An arginine on one of the target's helices stood out at this site, because CDR1 and CDR2 of the starting nanobody both closed in on it. The target was a CarD-like/TRCF RNAP-interacting domain-containing protein from Coriobacteriia. All structures and binding outcomes here were predicted by a computer model that assessed the interface, and none was measured.

Target sequence: MYEVGQYIVHPGQGVCKVEEIVSDPVQVYMLMPVGGRHPMRISFPVASEGRLRPVLSRSEARQLIGEYDEMALEDFSCNSSALEEEHYKNEMRRGTCRDSVRIAKTFRKRIDDVRACNKKPPVVYERILKQARERSLAELAVALDVTPDDVSVMFRREMGEAEEN

Starting nanobody: QVQLQESGGGLVQPGSSLRLSCAASGFYFDLYRMAWVRQAPGKGPEWVSSINGFSGKIWYATSVKGRFSISRDNPSKTLYLQMNSLRPEDSAVYYCARQFGGVESVEADYRGQGTQVTVSS

Computed backbone of the complex, before any changes:
């Protein structure tokens, strides 16, 4: 059972903070999503807590960032953009922070490859990248007690790049 | 308040070894790429070596590769530079730096006051 003040990951909403545990008549978590523009508290049954997972530990987050440079890309593709997008959205929803980081790495490369050919990347690539970045950076920021922008800098630093303002 | 304090410098003969230390405080040391930068009198700063906070990946300037060894101990928030086979051209003030620029850059958002290394007969 999760505790008040603990951060967890909701499959749809991403990182949330457990603000309260209330009983009336059933026991529910009152969750506050992290990083949304207009976050609203979510009532989530304690009986369904198996659909939640804890945020990465600090050591797990450090390991993930340290392994990023050598992380293998995911190469799932199909003829239908809608089916391809649904695949990656489902992977993010059901998967770990590492899965979201891998998706972000994969789509950054796809976008860069398209631009290297002087073409405009598909909007669906940008959409998947944005979702994977938002989801992974929010979780890592909580795990490391920093901002999402700080985490973005950490990934670039691990690739040997300069920090940007 | 971020602080970096170097120590371990001195006057030594060519071929000698020295070990520099840098005590860090006031920030999450284990999240940052750290570097050693040196500056000889009348010259601009020169990047020496860098070490990542997460992967521990290491880079050396070609002038020191094979002779110097950078390391870090994240629990004690300490950065090290083992300098072997010292040459007169290694004489400089050595700075511990929290590296801001790219890996081979001298740019840092924080550095210490430095420790003097003099290699002379």

Numbering runs sequentially along each chain and follows no antibody scheme. The arginine was target Arg62, which joined target Arg58 in salt bridges to binder Asp30. Beside them, binder Phe54 lay against target Arg62, Ile65, Met154 and Glu158, while CDR3 reached the loop carrying target Gly160 and Glu163. Each mutant was made from the best design so far, called the template, and compared with it.

The R33P mutant, in CDR1, was expected to be a stronger binder than the starting design and became the template. Binder Arg33 had rested against target Arg157 and hydrogen-bonded to its backbone. Proline gave up the bond but kept the packing. Removing a positive charge from beside another arginine may have been worth more than the bond, and the compact, rigid ring may also have suited the space.

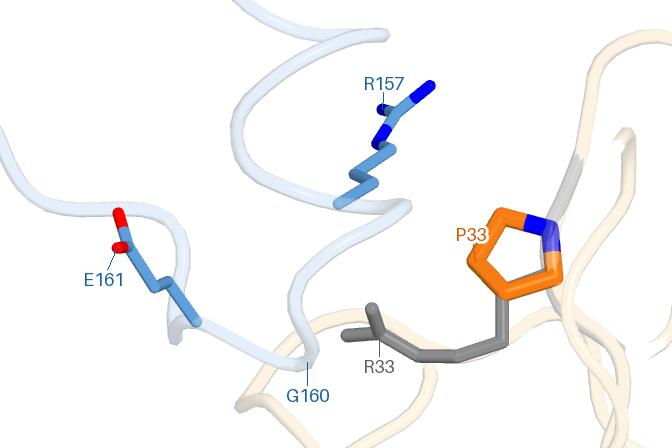
R33P beside target Arg157, Gly160 and Glu161, with the old side chain in gray, the new one in orange and target residues in blue. Each close-up shows one of several predicted models, with close polar atoms joined by dashes; only those that persist from model to model count as bonds in the text.

D30E made the nanobody far less likely to bind, by the model, and was dropped. Binder Asp30 had paired with target Arg58 and Arg62, also packing against Arg62 and hydrogen-bonding to it through the backbone. With glutamate, the model could not place the nanobody reliably, so there were no new contacts to read. Since the charge was unchanged, the extra methylene probably put the carboxylate out of position for the arginines.

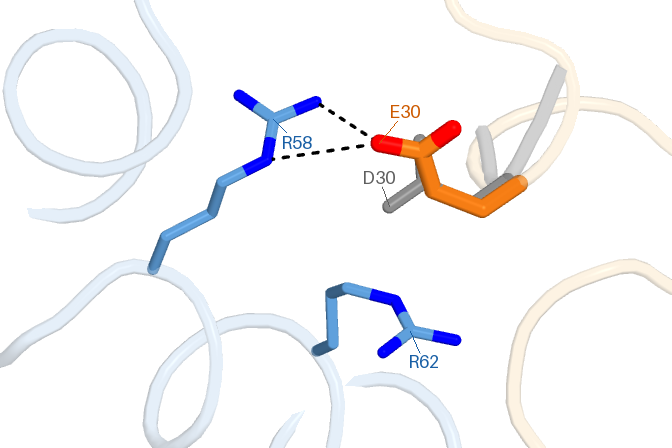
D30E with target Arg58 and Arg62.

With F100T in CDR3, the prediction was for a stronger binder, and the edit was carried forward. In the template, binder Phe100 only grazed target Glu163. Thr100 packed against that residue and made a main-chain hydrogen bond with it, contacts that Phe100 had shown in the starting design. Threonine is small and favors an extended backbone, which plausibly helped the two chains lie together.

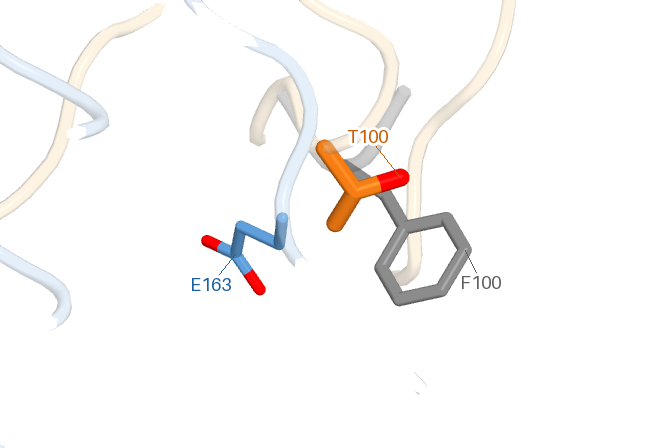
F100T with target Glu163.

N52Q, in CDR2, left the predicted likelihood of binding about the same, so the template remained R33P/F100T. Binder Asn52 had hydrogen-bonded to both the side chain and the backbone of target Glu158. The longer glutamine still packed there, but bonded to the backbones of target Arg157 and Glu158. Elsewhere, binder Val103 lost a main-chain bond to target Gly160. The rearrangement apparently came out even.

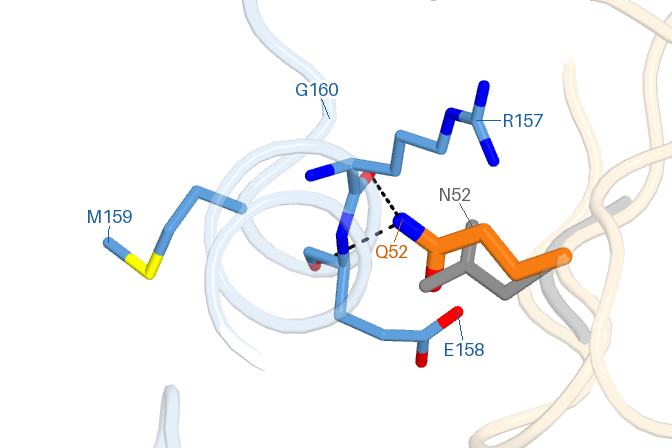
N52Q with target Arg157, Glu158, Met159 and Gly160.

The G53F mutant was expected to be a much weaker binder and was set aside. Binder position 53 kept its backbone hydrogen bond to target Arg62, and the new ring added packing on target Met154. Its neighbors were disturbed, however: binder Tyr32 came off target Arg157, binder Asn52 switched its hydrogen bonds from target Glu158 to Arg157, and binder Lys57 picked up the Glu158 backbone. Glycine permits tight turns and close approach, so a bulky ring may have strained the loop despite the added contacts.

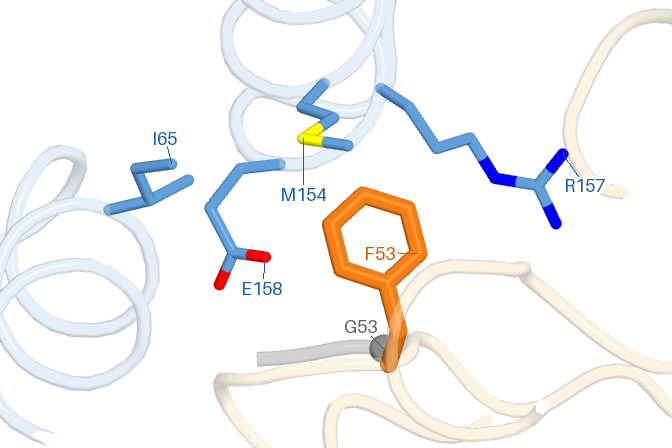
G53F among target Ile65, Met154, Arg157 and Glu158.

By the model, Y28R was far less likely to bind, and the template stood. Binder Tyr28 had hydrogen-bonded to target Asp145, whereas the arginine mutant gave no trustworthy arrangement of the complex. An arginine near an aspartate can look attractive, but target Arg58 was also close. Repulsion from that residue was one possible cause, though there was no dependable structure to check it against.

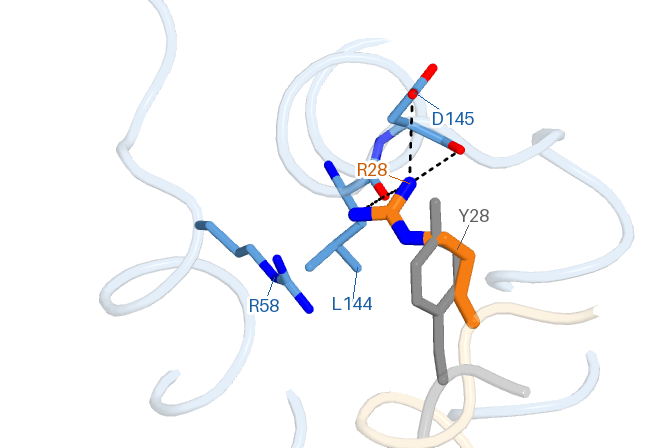
Y28R with target Arg58, Leu144 and Asp145.

A much weaker binder was predicted for D30Q, which was not kept. The model again failed to settle on a binding geometry. Glutamine can form hydrogen bonds, but it lacks the charge behind the salt bridges from binder Asp30 to target Arg58 and Arg62, and it is as long as glutamate. Together, the two substitutions suggested that aspartate's short reach mattered and that charge alone was insufficient.

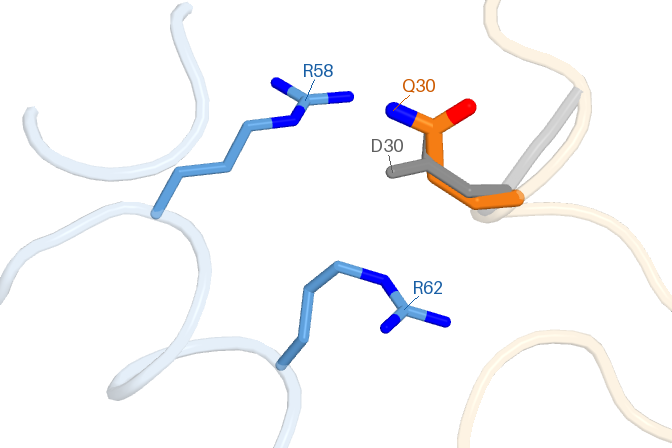
D30Q laid onto the earlier design's pose, with target Arg58 and Arg62.

F54V came out about as likely to bind as the template, by the model, and phenylalanine stayed. Binder Phe54 had spanned target Arg62, Ile65, Met154 and Glu158, while valine touched only Ile65. The nanobody also shifted: its Tyr32 left target Arg157 to pack and hydrogen-bond with target Asp150, and its Tyr28 gained packing on target Asp145. Binder Asp30 lost its packing on Arg62, and binder Asn52 its bond to the Glu158 backbone. The new contacts may have offset the losses, so the tie did not mean that valine did the ring's job.

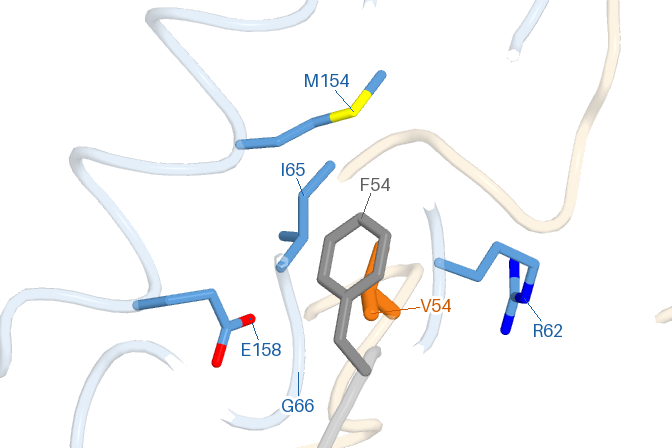
F54V among target Arg62, Ile65, Gly66, Met154 and Glu158.

N52L raised the modelled likelihood of binding, making R33P/N52L/F100T the template. Leucine kept the packing against target Glu158 but could not make asparagine's hydrogen bonds. Binder Tyr28 gained packing on target Asp145, and binder Val103 lost its main-chain bond to target Gly160. A polar group must shed water to enter an interface, so the asparagine's bonds may have earned little overall. Leucine may simply have fitted better along the aliphatic part of the glutamate.

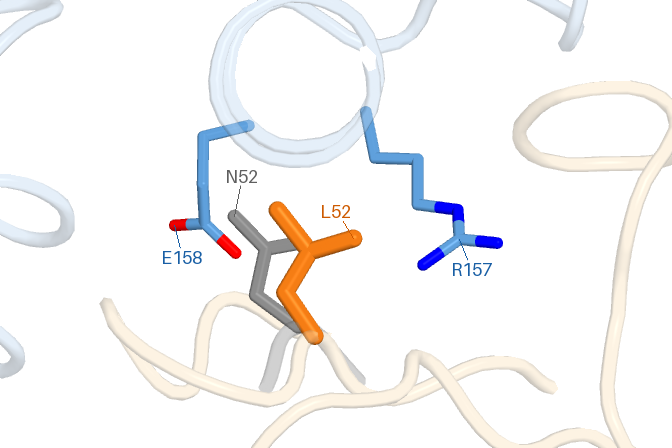
N52L with target Arg157 and Glu158.

I58K made no appreciable difference to expected binding and was not adopted. Neither isoleucine nor lysine at binder position 58 held a steady contact with the target. Binder Tyr28 lost its packing on target Asp145, evidently at little cost. The outcome was consistent with a side chain lying outside the interface.

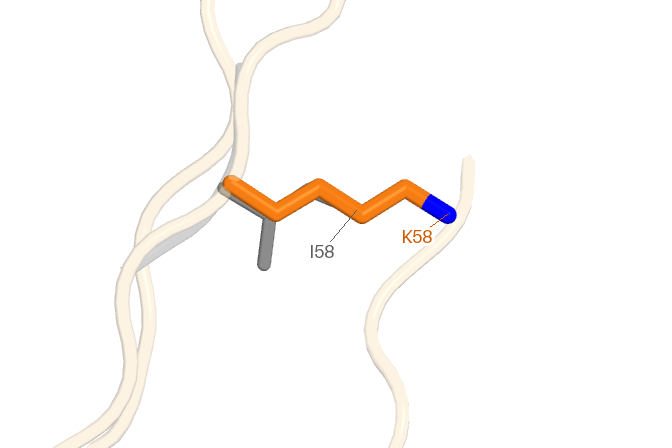
I58K on the binder, with no target residue close enough to be drawn.

The model made P33F far less likely to bind, so proline was retained. Phenylalanine still packed on target Arg157, but binder Tyr32 lost its own packing there, and binder Thr100 no longer packed on target Glu163. The large ring may have wedged the neighboring contacts apart. Proline had now ranked above both arginine and phenylalanine, which pointed to a preference for a compact residue.

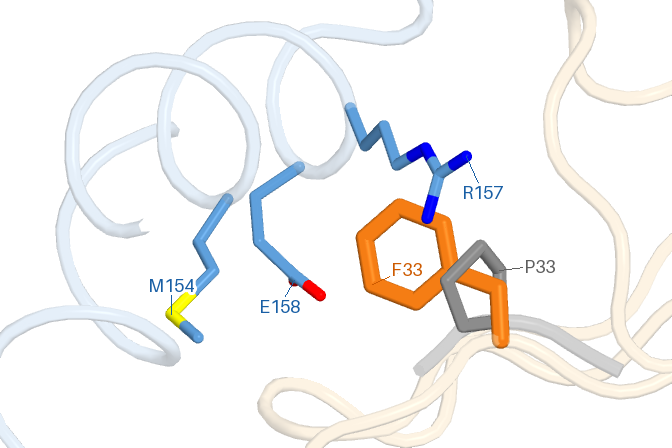
P33F with target Met154, Arg157 and Glu158.

L52Y was expected to give a weaker binder and was discarded. Tyrosine lay against target Glu158 as leucine had, but packing was lost between binder Tyr32 and target Arg157, and between binder Thr100 and target Glu163. The same contacts had gone with P33F, suggesting that an aromatic ring at either position crowded this stretch of the target.

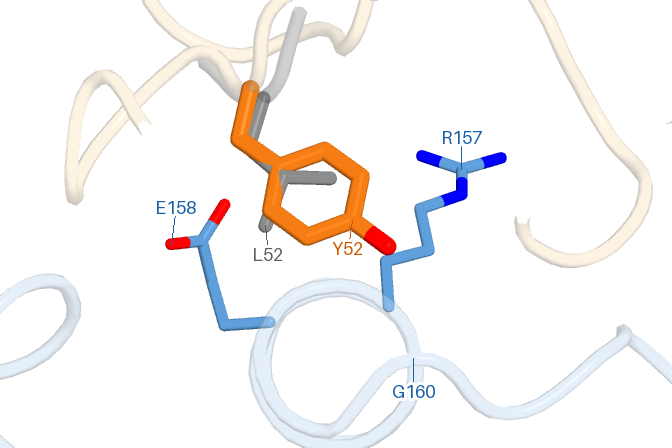
L52Y with target Arg157, Glu158 and Gly160.

Y28T was more likely to bind, by the model, and joined the template. Binder Tyr28 had packed and hydrogen-bonded with target Asp145, whereas threonine merely brushed target Arg58. Binder Leu31 also lost its contact with target Leu144. The gains lay farther off, where binder Lys57 formed a salt bridge with target Glu70 and binder Val103 recovered its main-chain bond to target Gly160. A small, neutral residue may have let the nanobody settle toward CDR2 and CDR3, without the length and charge that arginine had brought.

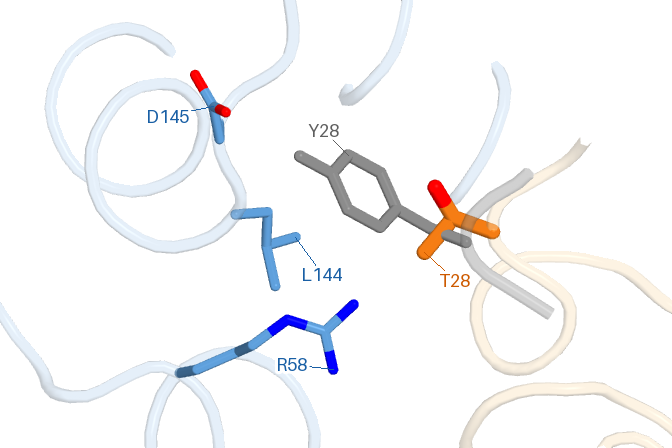
Y28T with target Arg58, Leu144 and Asp145.

On this new template, I58K was expected to be neither a stronger nor a weaker binder, and isoleucine stayed. As before, neither side chain engaged the target in any lasting way. Getting the same answer in two backgrounds supported the idea that this binder position contributed little.

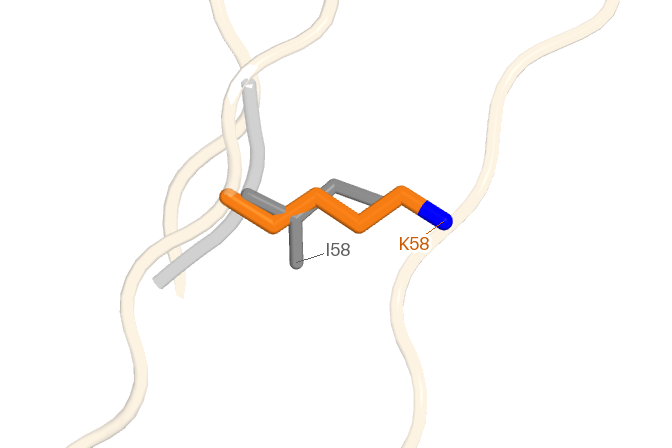
I58K, with no target residue near enough to appear.

The reversion L52N lowered the predicted likelihood of binding, so leucine was kept. Asparagine packed on target Glu158 without the hydrogen bonds it had made in earlier templates, and the salt bridge from binder Lys57 to target Glu70 disappeared. An amide left without a partner would be a plausible liability. Leucine had thus ranked above asparagine both with and without Y28T.

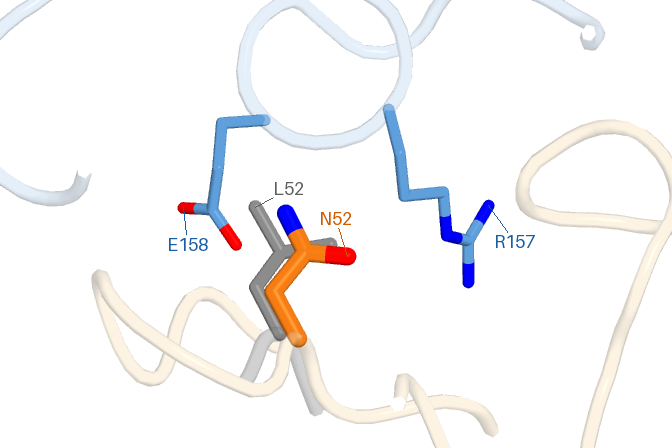
L52N with target Arg157 and Glu158.

The best design overall was Y28T/R33P/N52L/F100T. It was expected to be a far stronger binder than the starting nanobody, and its interface was predicted with confidence.

Final sequence: QVQLQESGGGLVQPGSSLRLSCAASGFTFDLYPMAWVRQAPGKGPEWVSSILGFSGKIWYATSVKGRFSISRDNPSKTLYLQMNSLRPEDSAVYYCARQTGGVESVEADYRGQGTQVTVSS

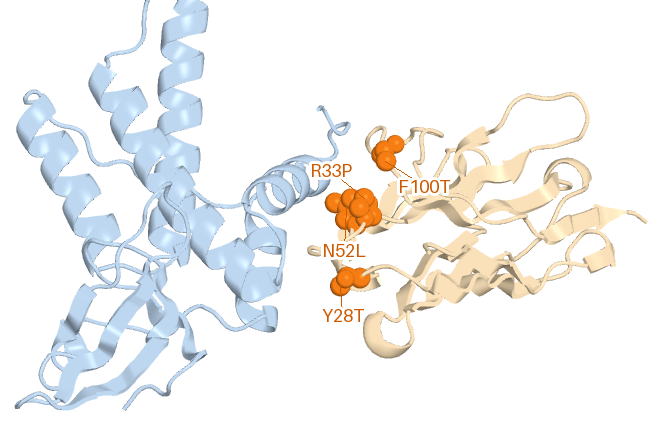
The whole final complex, with the target in pale blue, the binder in pale orange and the side chains that differ from the start as orange spheres.

Taken together, the predictions favored an aspartate at binder position 30, facing target Arg58 and Arg62, and a glycine at position 53, whose backbone bonded to target Arg62 and Glu158. Along the helix bearing target Met154, Arg157 and Glu158, they favored snug packing, with a compact proline at binder position 33 and a medium-sized aliphatic leucine at 52, even though the partners were charged. Binder Leu31, Tyr32 and Ser55 also lined this surface but were never varied. Binder Phe54 made broad contact, although valine was tolerated with a shift in pose.

Around that core, the predictions favored threonine at binder positions 28 and 100. In the best design, binder Thr100 and Val103 paired backbone to backbone with target Glu163 and Gly160, and binder Lys57 formed salt bridges with target Asp69 and Glu70, while the choice of isoleucine or lysine at binder position 58 hardly mattered. The things to avoid in the binder, by the model, were a longer side chain at 30, whether charged or neutral, an arginine at 28, and aromatic bulk at 33, 52 or 53.